Side-chain choices in a minibinder against an ABM domain protein

The target, an ABM domain-containing protein from a Poribacteria bacterium: MSQYGTFYVVTAKHGVRPNRLKKFLLTEWFTALQSASGCLDVELWESQRSRGRYLVCELWESQEIYLQNSEKLWNEEKKDVFEKLNLYGTIQSN

The starting binder, 89 residues long: MADERYRMPVLIEDDPAGRVRISLDFPAGSEEDARLVVRYLKEKRAELEARFGGRPVEIVPTSAYLRAVYRSVSANPELRRVASTRRRR

Predicted structure:
Amino acid sequence: MSQYGTFYVVTAKHGVRPNRLKKFLLTEWFTALQSASGCLDVELWESQRSRGRYLVCELWESQEIYLQNSEKLWNEEKKDVFEKLNLYGTIQSN
Amino acid sequence: MADERYRMPVLIEDDPAGRVRISLDFPAGSEEDARLVVRYLKEKRAELEARFGGRPVEIVPTSAYLRAVYRSVSANPELRRVASTRRRR
């Protein structure tokens, strides 16, 4: 069985206290992910080297389930939560 | 899409006959971010072994870049766990 993990870094926006981003992630962001079928575990870790930088870790039952249900989650079911993240932080794009 | 601006995926191959392999196959990005993922995996290894029935976990960086990052991550803490939500069902 192949489980699928995915990681991303969220950094507090200029002028946003890191704790506000952290609280949003722990409450609304995590609640949204927990509502998704096939999401097995979600973790939040904070960088000790860079203030306001957080690692989000998602574990899913499989890549197929992740692709299907994560897209539905963020583009449909909890789109408002996804867009609200922009008030607090930025997911780094590389 | 509004969804996948930056994600660092890993594939977890849960083979009951052998080891659990966690393959890191994500594009080069910020080295600091890649170091966070590697640190997470090194720190979480024992928990992952417990999750997979005590089978040994092998972390496999699949590119020269990720292998270099993997070797460079020190024992010094870079991350602190804030929360975990585990679904048992």

The site is the target's sheet, including Phe7, Val9, Trp45 and Leu55, with nearby loops and helices. The binder's first strand pairs with target Gln3 to Phe7, its fourth strand pairs with target Val42 to Glu46, and its first helix lies across the sheet. Every structure here is a computed model, and every binding outcome is a prediction drawn from such models.

1. Q: Say we engineer L36I and E78Y into the starting binder. Gain, loss, or no real change in predicted binding? A: Loss. Binder Leu36 only grazes the target near Val9, while binder Glu78 makes a backbone hydrogen bond with target Gln48 and a salt bridge with Arg49. Tyrosine cannot supply that charge, which may matter, but the variant has no reliable pose and either substitution could be responsible.

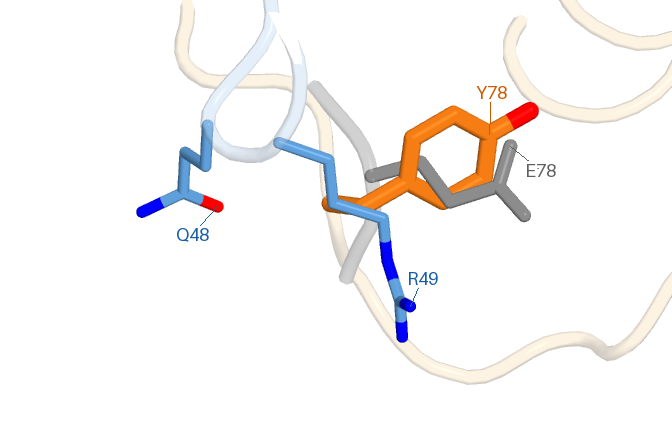
E78Y beside target Gln48 and Arg49, with the old side chain gray, the new one orange and target residues blue. In every panel, a dashed line is a polar contact in that particular model; a bond that most other predictions lack is treated as absent in the text.

2. Q: Does the L36F and R51V variant hold onto the target as well as the starting design? A: No, it is predicted to hold on far less well. Binder Arg51, in the first helix, pairs with target Asp41 and rests against Leu59. Valine is short and uncharged, and phenylalanine at 36 may crowd the sheet. The model settles on no clear placement, so both explanations are guesses.

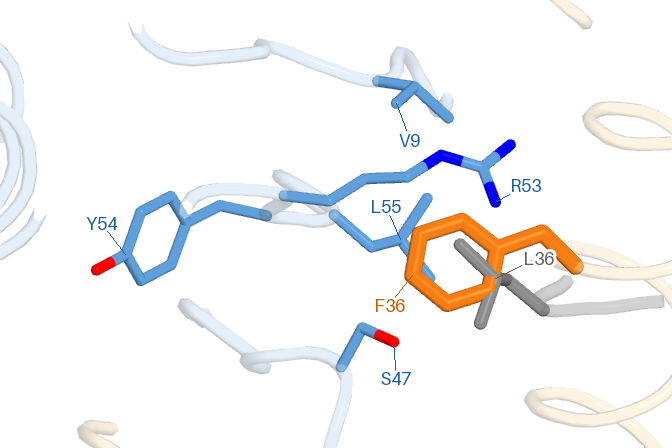
L36F with target Val9, Ser47, Arg53, Tyr54 and Leu55.

3. Q: Should R7Q and M8N go into an affinity-maturation round? A: No; they seem to undermine predicted binding badly. Binder Arg7 lies against target Thr6, Tyr8 and Tyr66 and forms a salt bridge with Glu58, while binder Met8 pairs with and packs against target Phe7. The variant gives up both a charge and a hydrophobic strand residue, and cannot be placed with confidence.

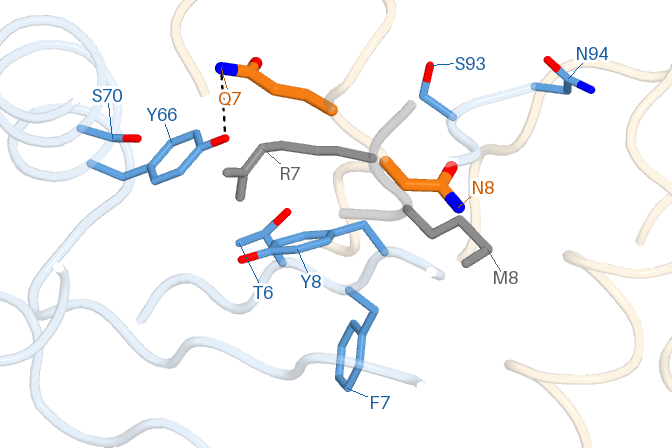
R7Q and M8N near target Thr6, Phe7, Tyr8 and Tyr66.

4. Q: Suppose Y6G is introduced alone. What happens to predicted binding? A: It improves. Binder Tyr6, in the loop before the first strand, leans on target Ile91; glycine merely brushes Phe7, Tyr8, Gln92 and Ser93 of the target. Contacts do not explain the gain, though less bulk or more backbone freedom may help the strand settle. Y6G is carried forward.

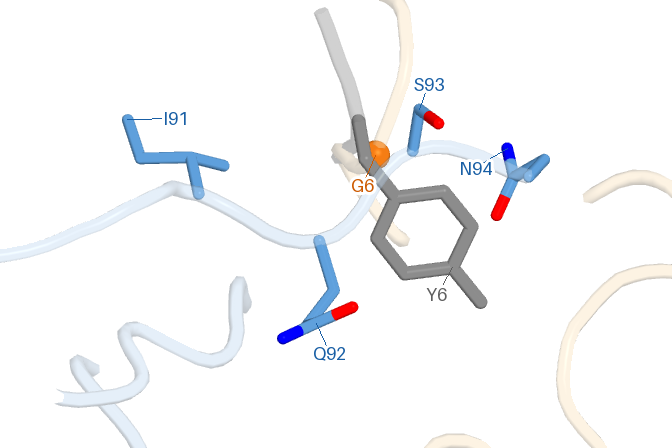
Y6G beside target Ile91, Gln92, Ser93 and Asn94.

5. Q: With V10A engineered into the best design so far, is there a gain, a loss, or no real change in predicted binding? A: No real change. On the binder's first strand, alanine keeps valine's backbone hydrogen bond with target Gly5 and its contact with Phe7, losing only the packing on Gly5. The extra methyl groups appear dispensable. Valine stays for now.

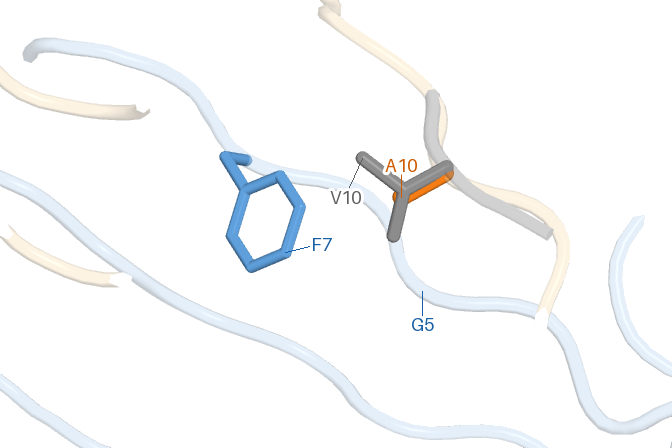
V10A with target Gly5 and Phe7.

6. Q: Does the Y40F variant still hold on as well? A: No, its predicted grip is far weaker, and its pose is uncertain. From the first helix, binder Tyr40 nestles among target Phe7, Trp45, Leu55 and Cys57 and hydrogen-bonds to Glu43. Phenylalanine removes only the hydroxyl, which suggests that this polar link helps fix the ring in its hydrophobic patch.

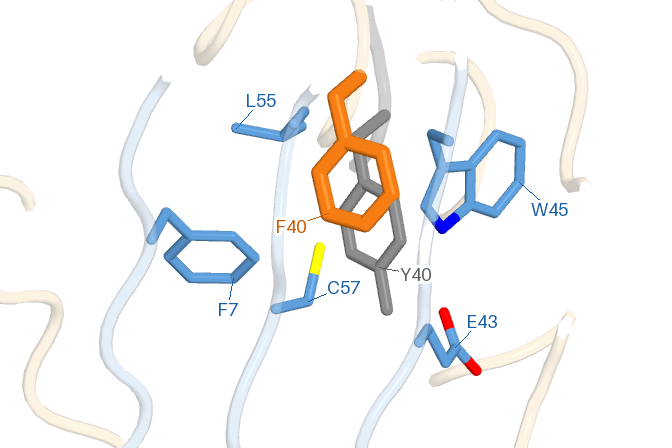
Y40F among target Phe7, Glu43, Trp45, Leu55 and Cys57.

7. Q: Are V10S and E32Y worth taking into affinity maturation? A: No; predicted binding drops. Binder Ser10 keeps the backbone bond to target Gly5 but puts a polar group against Phe7. Binder Tyr32 trades glutamate's salt bridge with target Arg53 and hydrogen bond to Ser50 for a hydrogen bond to Ser47 and packing on Ser50. Binder Met8 also loses its backbone bond to target Phe7. Either substitution could contribute.

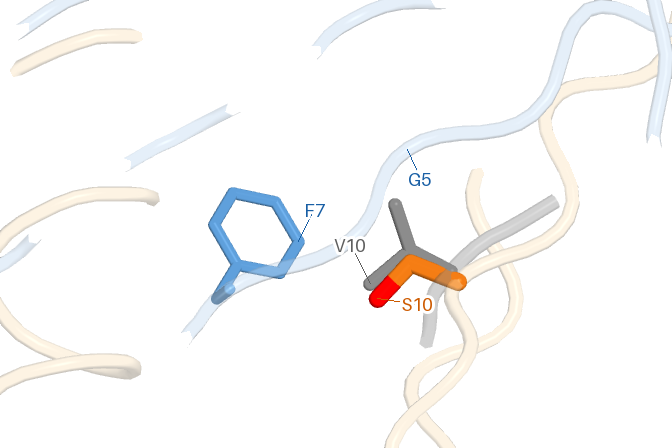
V10S with target Gly5 and Phe7.

8. Q: Suppose V10A and A28G are introduced together. What happens to binding? A: It is predicted to improve greatly. Binder Ala10 keeps valine's contacts with target Gly5 and Phe7, while loop residue Gly28 just reaches target Ser93, where alanine had no steady contact. Binder Leu24 now meets target Phe7, and binder Glu32 gains a backbone hydrogen bond with target Arg53. Since V10A alone was neutral, A28G or the combination seems responsible, perhaps by relaxing the loop before the helix. Both are carried forward.

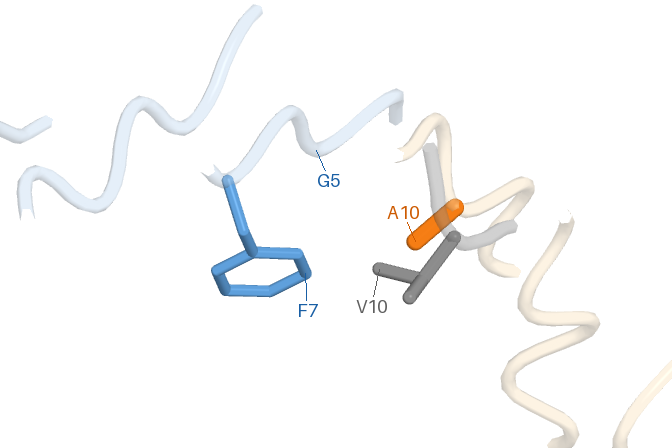
V10A against target Gly5 and Phe7.

9. Q: Say we engineer in K44A and R80K. Gain, loss, or no real change? A: A large predicted loss. Binder Ala44 still touches target Trp45, as lysine did. On the fourth strand, binder Lys80 retains the backbone bond with target Glu46 but loses arginine's salt bridge and packing there, so charge alone may not suffice. Binder Ala10 and Leu24 also slip off target Phe7. The two substitutions' effects cannot be separated.

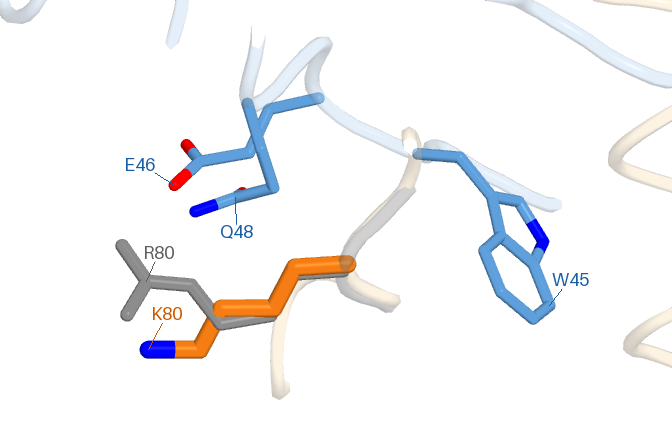
R80K with target Trp45, Glu46 and Gln48.

10. Q: Does the variant with R7Q and Y40I hold on as well as the best design so far? A: No, far less well by prediction, and no trustworthy complex emerges. Glutamine lacks the charge that binder Arg7 offers target Glu58. Isoleucine lacks both the ring that binder Tyr40 sets against target Phe7 and Trp45 and the hydroxyl that can reach Glu43. Either loss might be enough.

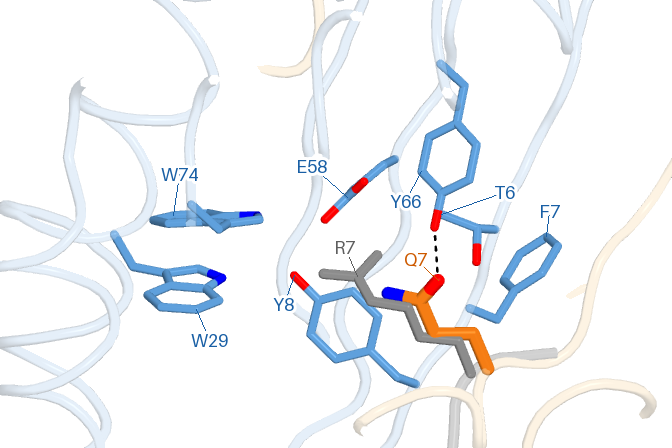
R7Q near target Thr6, Phe7, Tyr8, Glu58 and Tyr66.

11. Q: Should G6W and R88L go into the maturation round? A: No; they seem to weaken modelled binding severely. Binder Trp6 presses on target Tyr8 and Ile91, which glycine only skims, yet binder Glu32 loses its backbone bond with target Arg53. Binder residue 88 has no lasting target contact in either form. Given the Y6G result, bulk at 6 is the likelier cause, though R88L is not excluded.

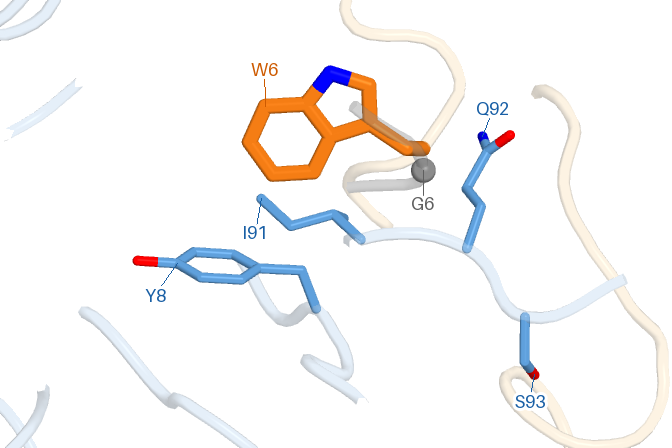
G6W with target Tyr8, Ile91, Gln92 and Ser93.

12. Q: Suppose G28S and R88K are introduced. What happens to binding? A: It is expected to weaken. Neither new binder residue touches the target steadily, but two contacts that arrived in variant 8 disappear: binder Leu24 on target Phe7, and binder Glu32's backbone bond with target Arg53. That fits a loop that prefers glycine at 28, without proving it.

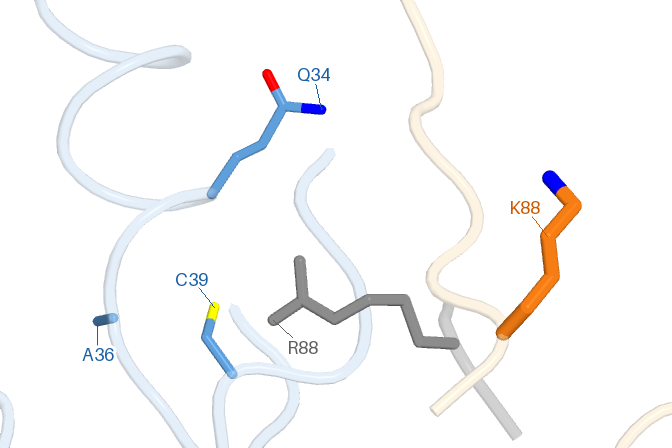
R88K near target Gln34, Ala36 and Cys39.

13. Q: Say we engineer in E32Y and K44R. Gain, loss, or no real change in predicted binding? A: A large loss. Binder Arg44 touches target Trp45 much as lysine does. Binder Tyr32 hydrogen-bonds to target Ser47 and packs against Ser50 and Arg53, but gives up the backbone bond with Arg53. Removing an acid beside that arginine is a plausible cause, although the substitutions come together.

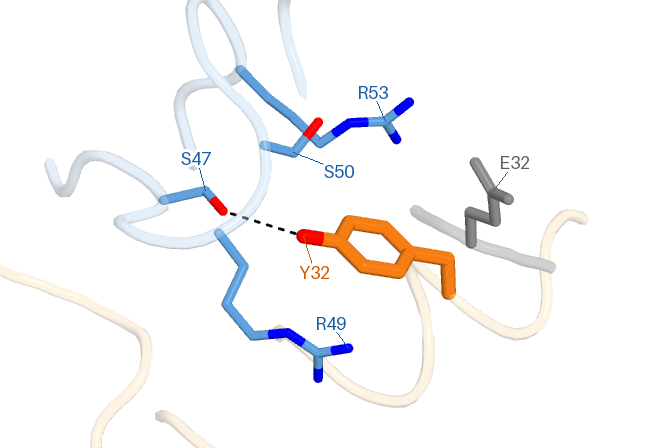
E32Y with target Ser47, Arg49, Ser50 and Arg53.

14. Q: Does the M8L and F52Y variant still hold on as well? A: Yes, and it is predicted to do better. Binder Leu8 keeps methionine's backbone bond with target Phe7. Binder Phe52 hardly reaches target Gln3, whereas tyrosine hydrogen-bonds to it and packs on target Met1. Binder Ile12 and Asp14 also engage target Met1, extending the strand pairing. Securing the target's N-terminus may explain the gain, though neither substitution is tested alone. Both are carried forward.

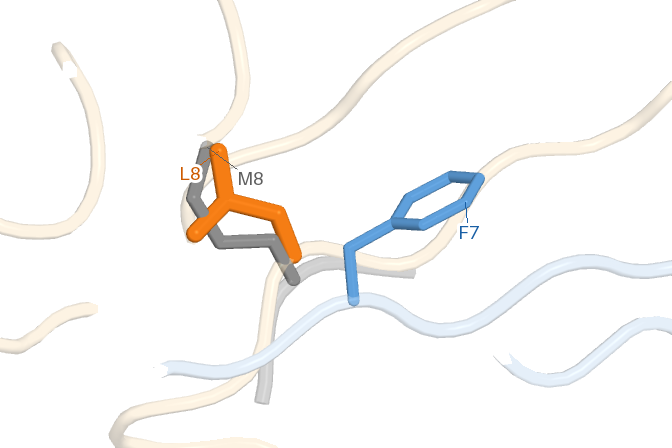
M8L beside target Phe7.

15. Q: Should P9H go into affinity maturation? A: No; it seems to reduce predicted binding. In the binder's first strand, histidine keeps proline's packing on target Tyr4 and adds a hydrogen bond to it. However, binder Arg5, Leu24 and Ser30 lose touch with target Ser93, Phe7 and Gln92, respectively. Proline's rigidity may position this region better.

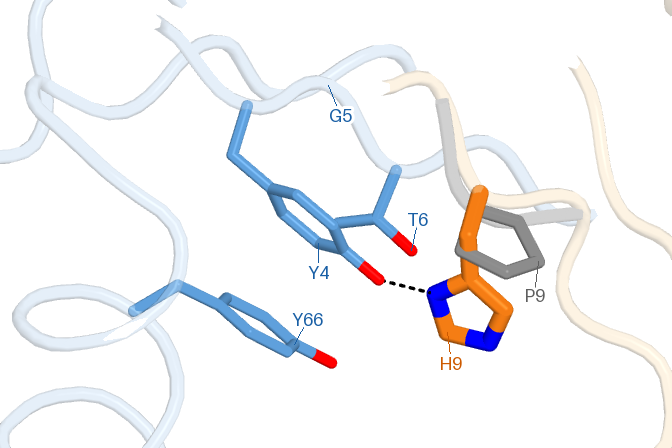
P9H with target Tyr4, Gly5, Thr6 and Tyr66.

16. Q: Suppose E32A is introduced alone. What happens to predicted binding? A: It weakens sharply. Binder Ala32 keeps the backbone bond with target Arg53 but loses glutamate's salt bridge and packing. Farther away, binder Ile12, Asp14 and Val20 lose contacts with target Met1. The acid appears to help anchor the helix, in keeping with both E32Y variants.

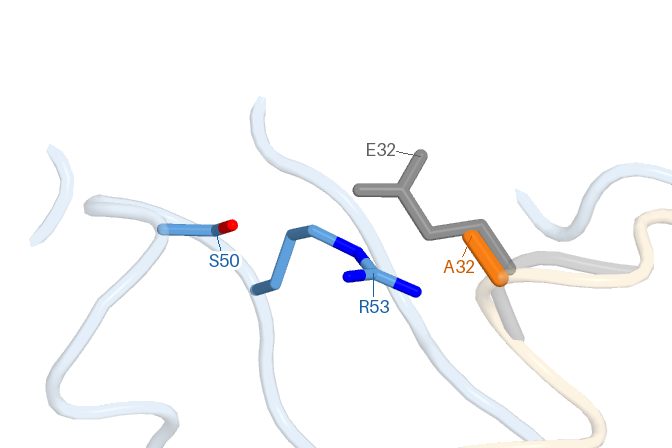
E32A with target Ser50 and Arg53.

17. Q: Say we engineer in R7E. Gain, loss, or no real change? A: A large predicted loss. Binder Glu7 packs on target Tyr8, like arginine, and adds a hydrogen bond to Tyr66, but binder Ile12 and Asp14 lose contacts with target Met1. Repulsion from target Glu58 is possible, though Arg7 forms that salt bridge only in earlier models.

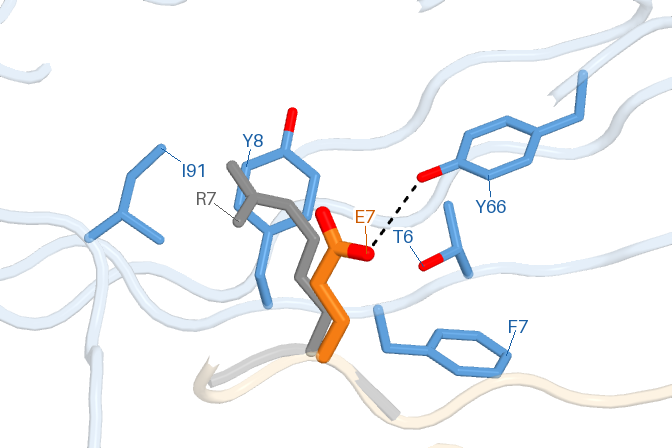
R7E with target Thr6, Phe7, Tyr8, Tyr66 and Ile91.

18. Q: Does the A10G and S84D variant hold on as well as before? A: No, it is predicted to hold on much less well. Binder Gly10 loses alanine's backbone bond with target Gly5 and its packing on Phe7. On the fourth strand, binder Asp84 places a negative charge near target Asp41 and Glu43, which serine only brushes. A loosened strand and charge repulsion could both contribute.

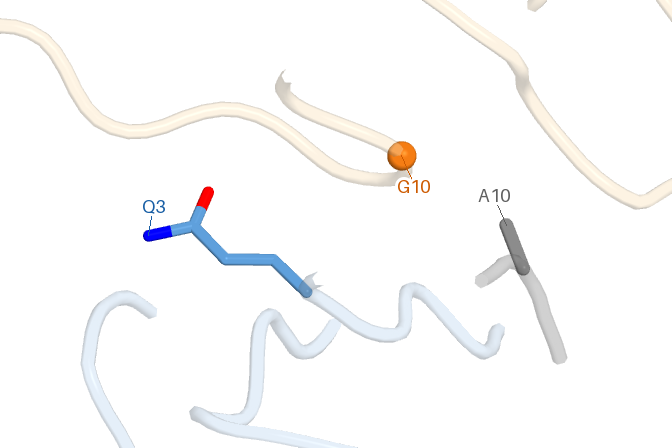
A10G near target Gln3, with the old binder laid onto the new pose.

19. Q: Should P9H and E32A go into the maturation round together? A: No; predicted binding falls. Binder His9 again hydrogen-bonds to target Tyr4, while binder Ala32 scarcely touches target Arg53, and binder Leu24 leaves target Phe7. The drop is milder than with E32A alone, so the effects do not simply add; the contacts do not clearly show why.

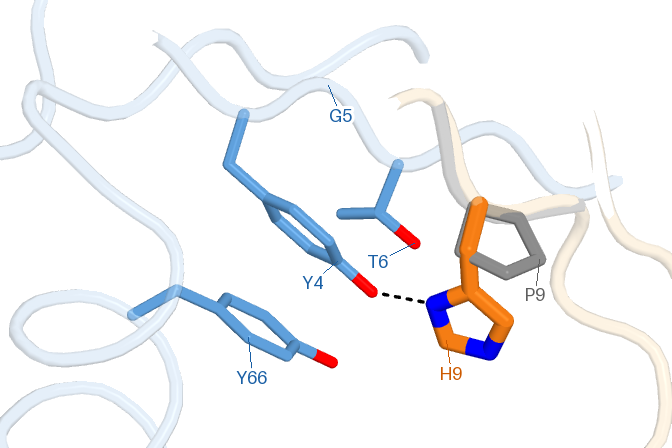
P9H beside target Tyr4, Gly5, Thr6 and Tyr66.

The best design overall is variant 14, carrying Y6G, M8L, V10A, A28G and F52Y. It has a confidently modelled interface and is predicted to bind far better than the start.

Its sequence: MADERGRLPALIEDDPAGRVRISLDFPGGSEEDARLVVRYLKEKRAELEARYGGRPVEIVPTSAYLRAVYRSVSANPELRRVASTRRRR

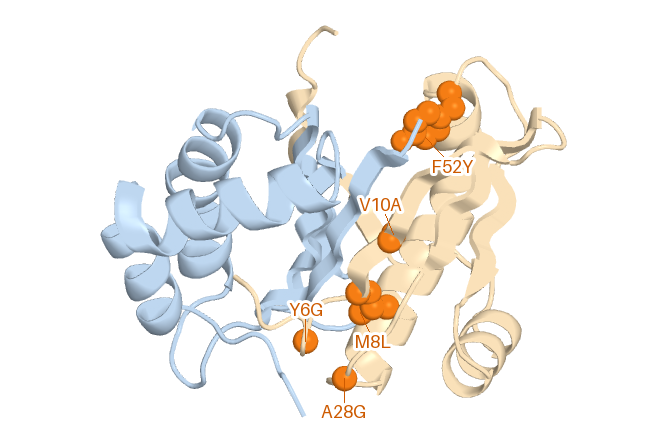
The final complex, with the target pale blue, the binder pale orange and side chains that differ from the start as orange spheres.

For this target, the predictions favor backbone pairing on both sides of the sheet: binder residues 8 to 14 along target Met1 to Phe7, and binder residues 78 to 87 along target Leu40 to Gln48. Between them, binder position 40 wants tyrosine, with its ring in the hydrophobic patch and its hydroxyl available to target Glu43.

They also favor glutamate at binder position 32 facing target Arg53, arginine at 7 and proline at 9. Alanine suffices at 10, and glycine suits loop position 6 and probably 28. Paired substitutions give more tentative support to binder Tyr52 beside target Gln3, binder Arg80 facing target Glu46, and binder Arg51 facing target Asp41.

The models argue against bulky rings at binder position 6, an acid at 7 and, less certainly, glycine at 10 or an acid at 84. A new hydrogen bond or added packing is not enough to justify a substitution if contacts elsewhere loosen.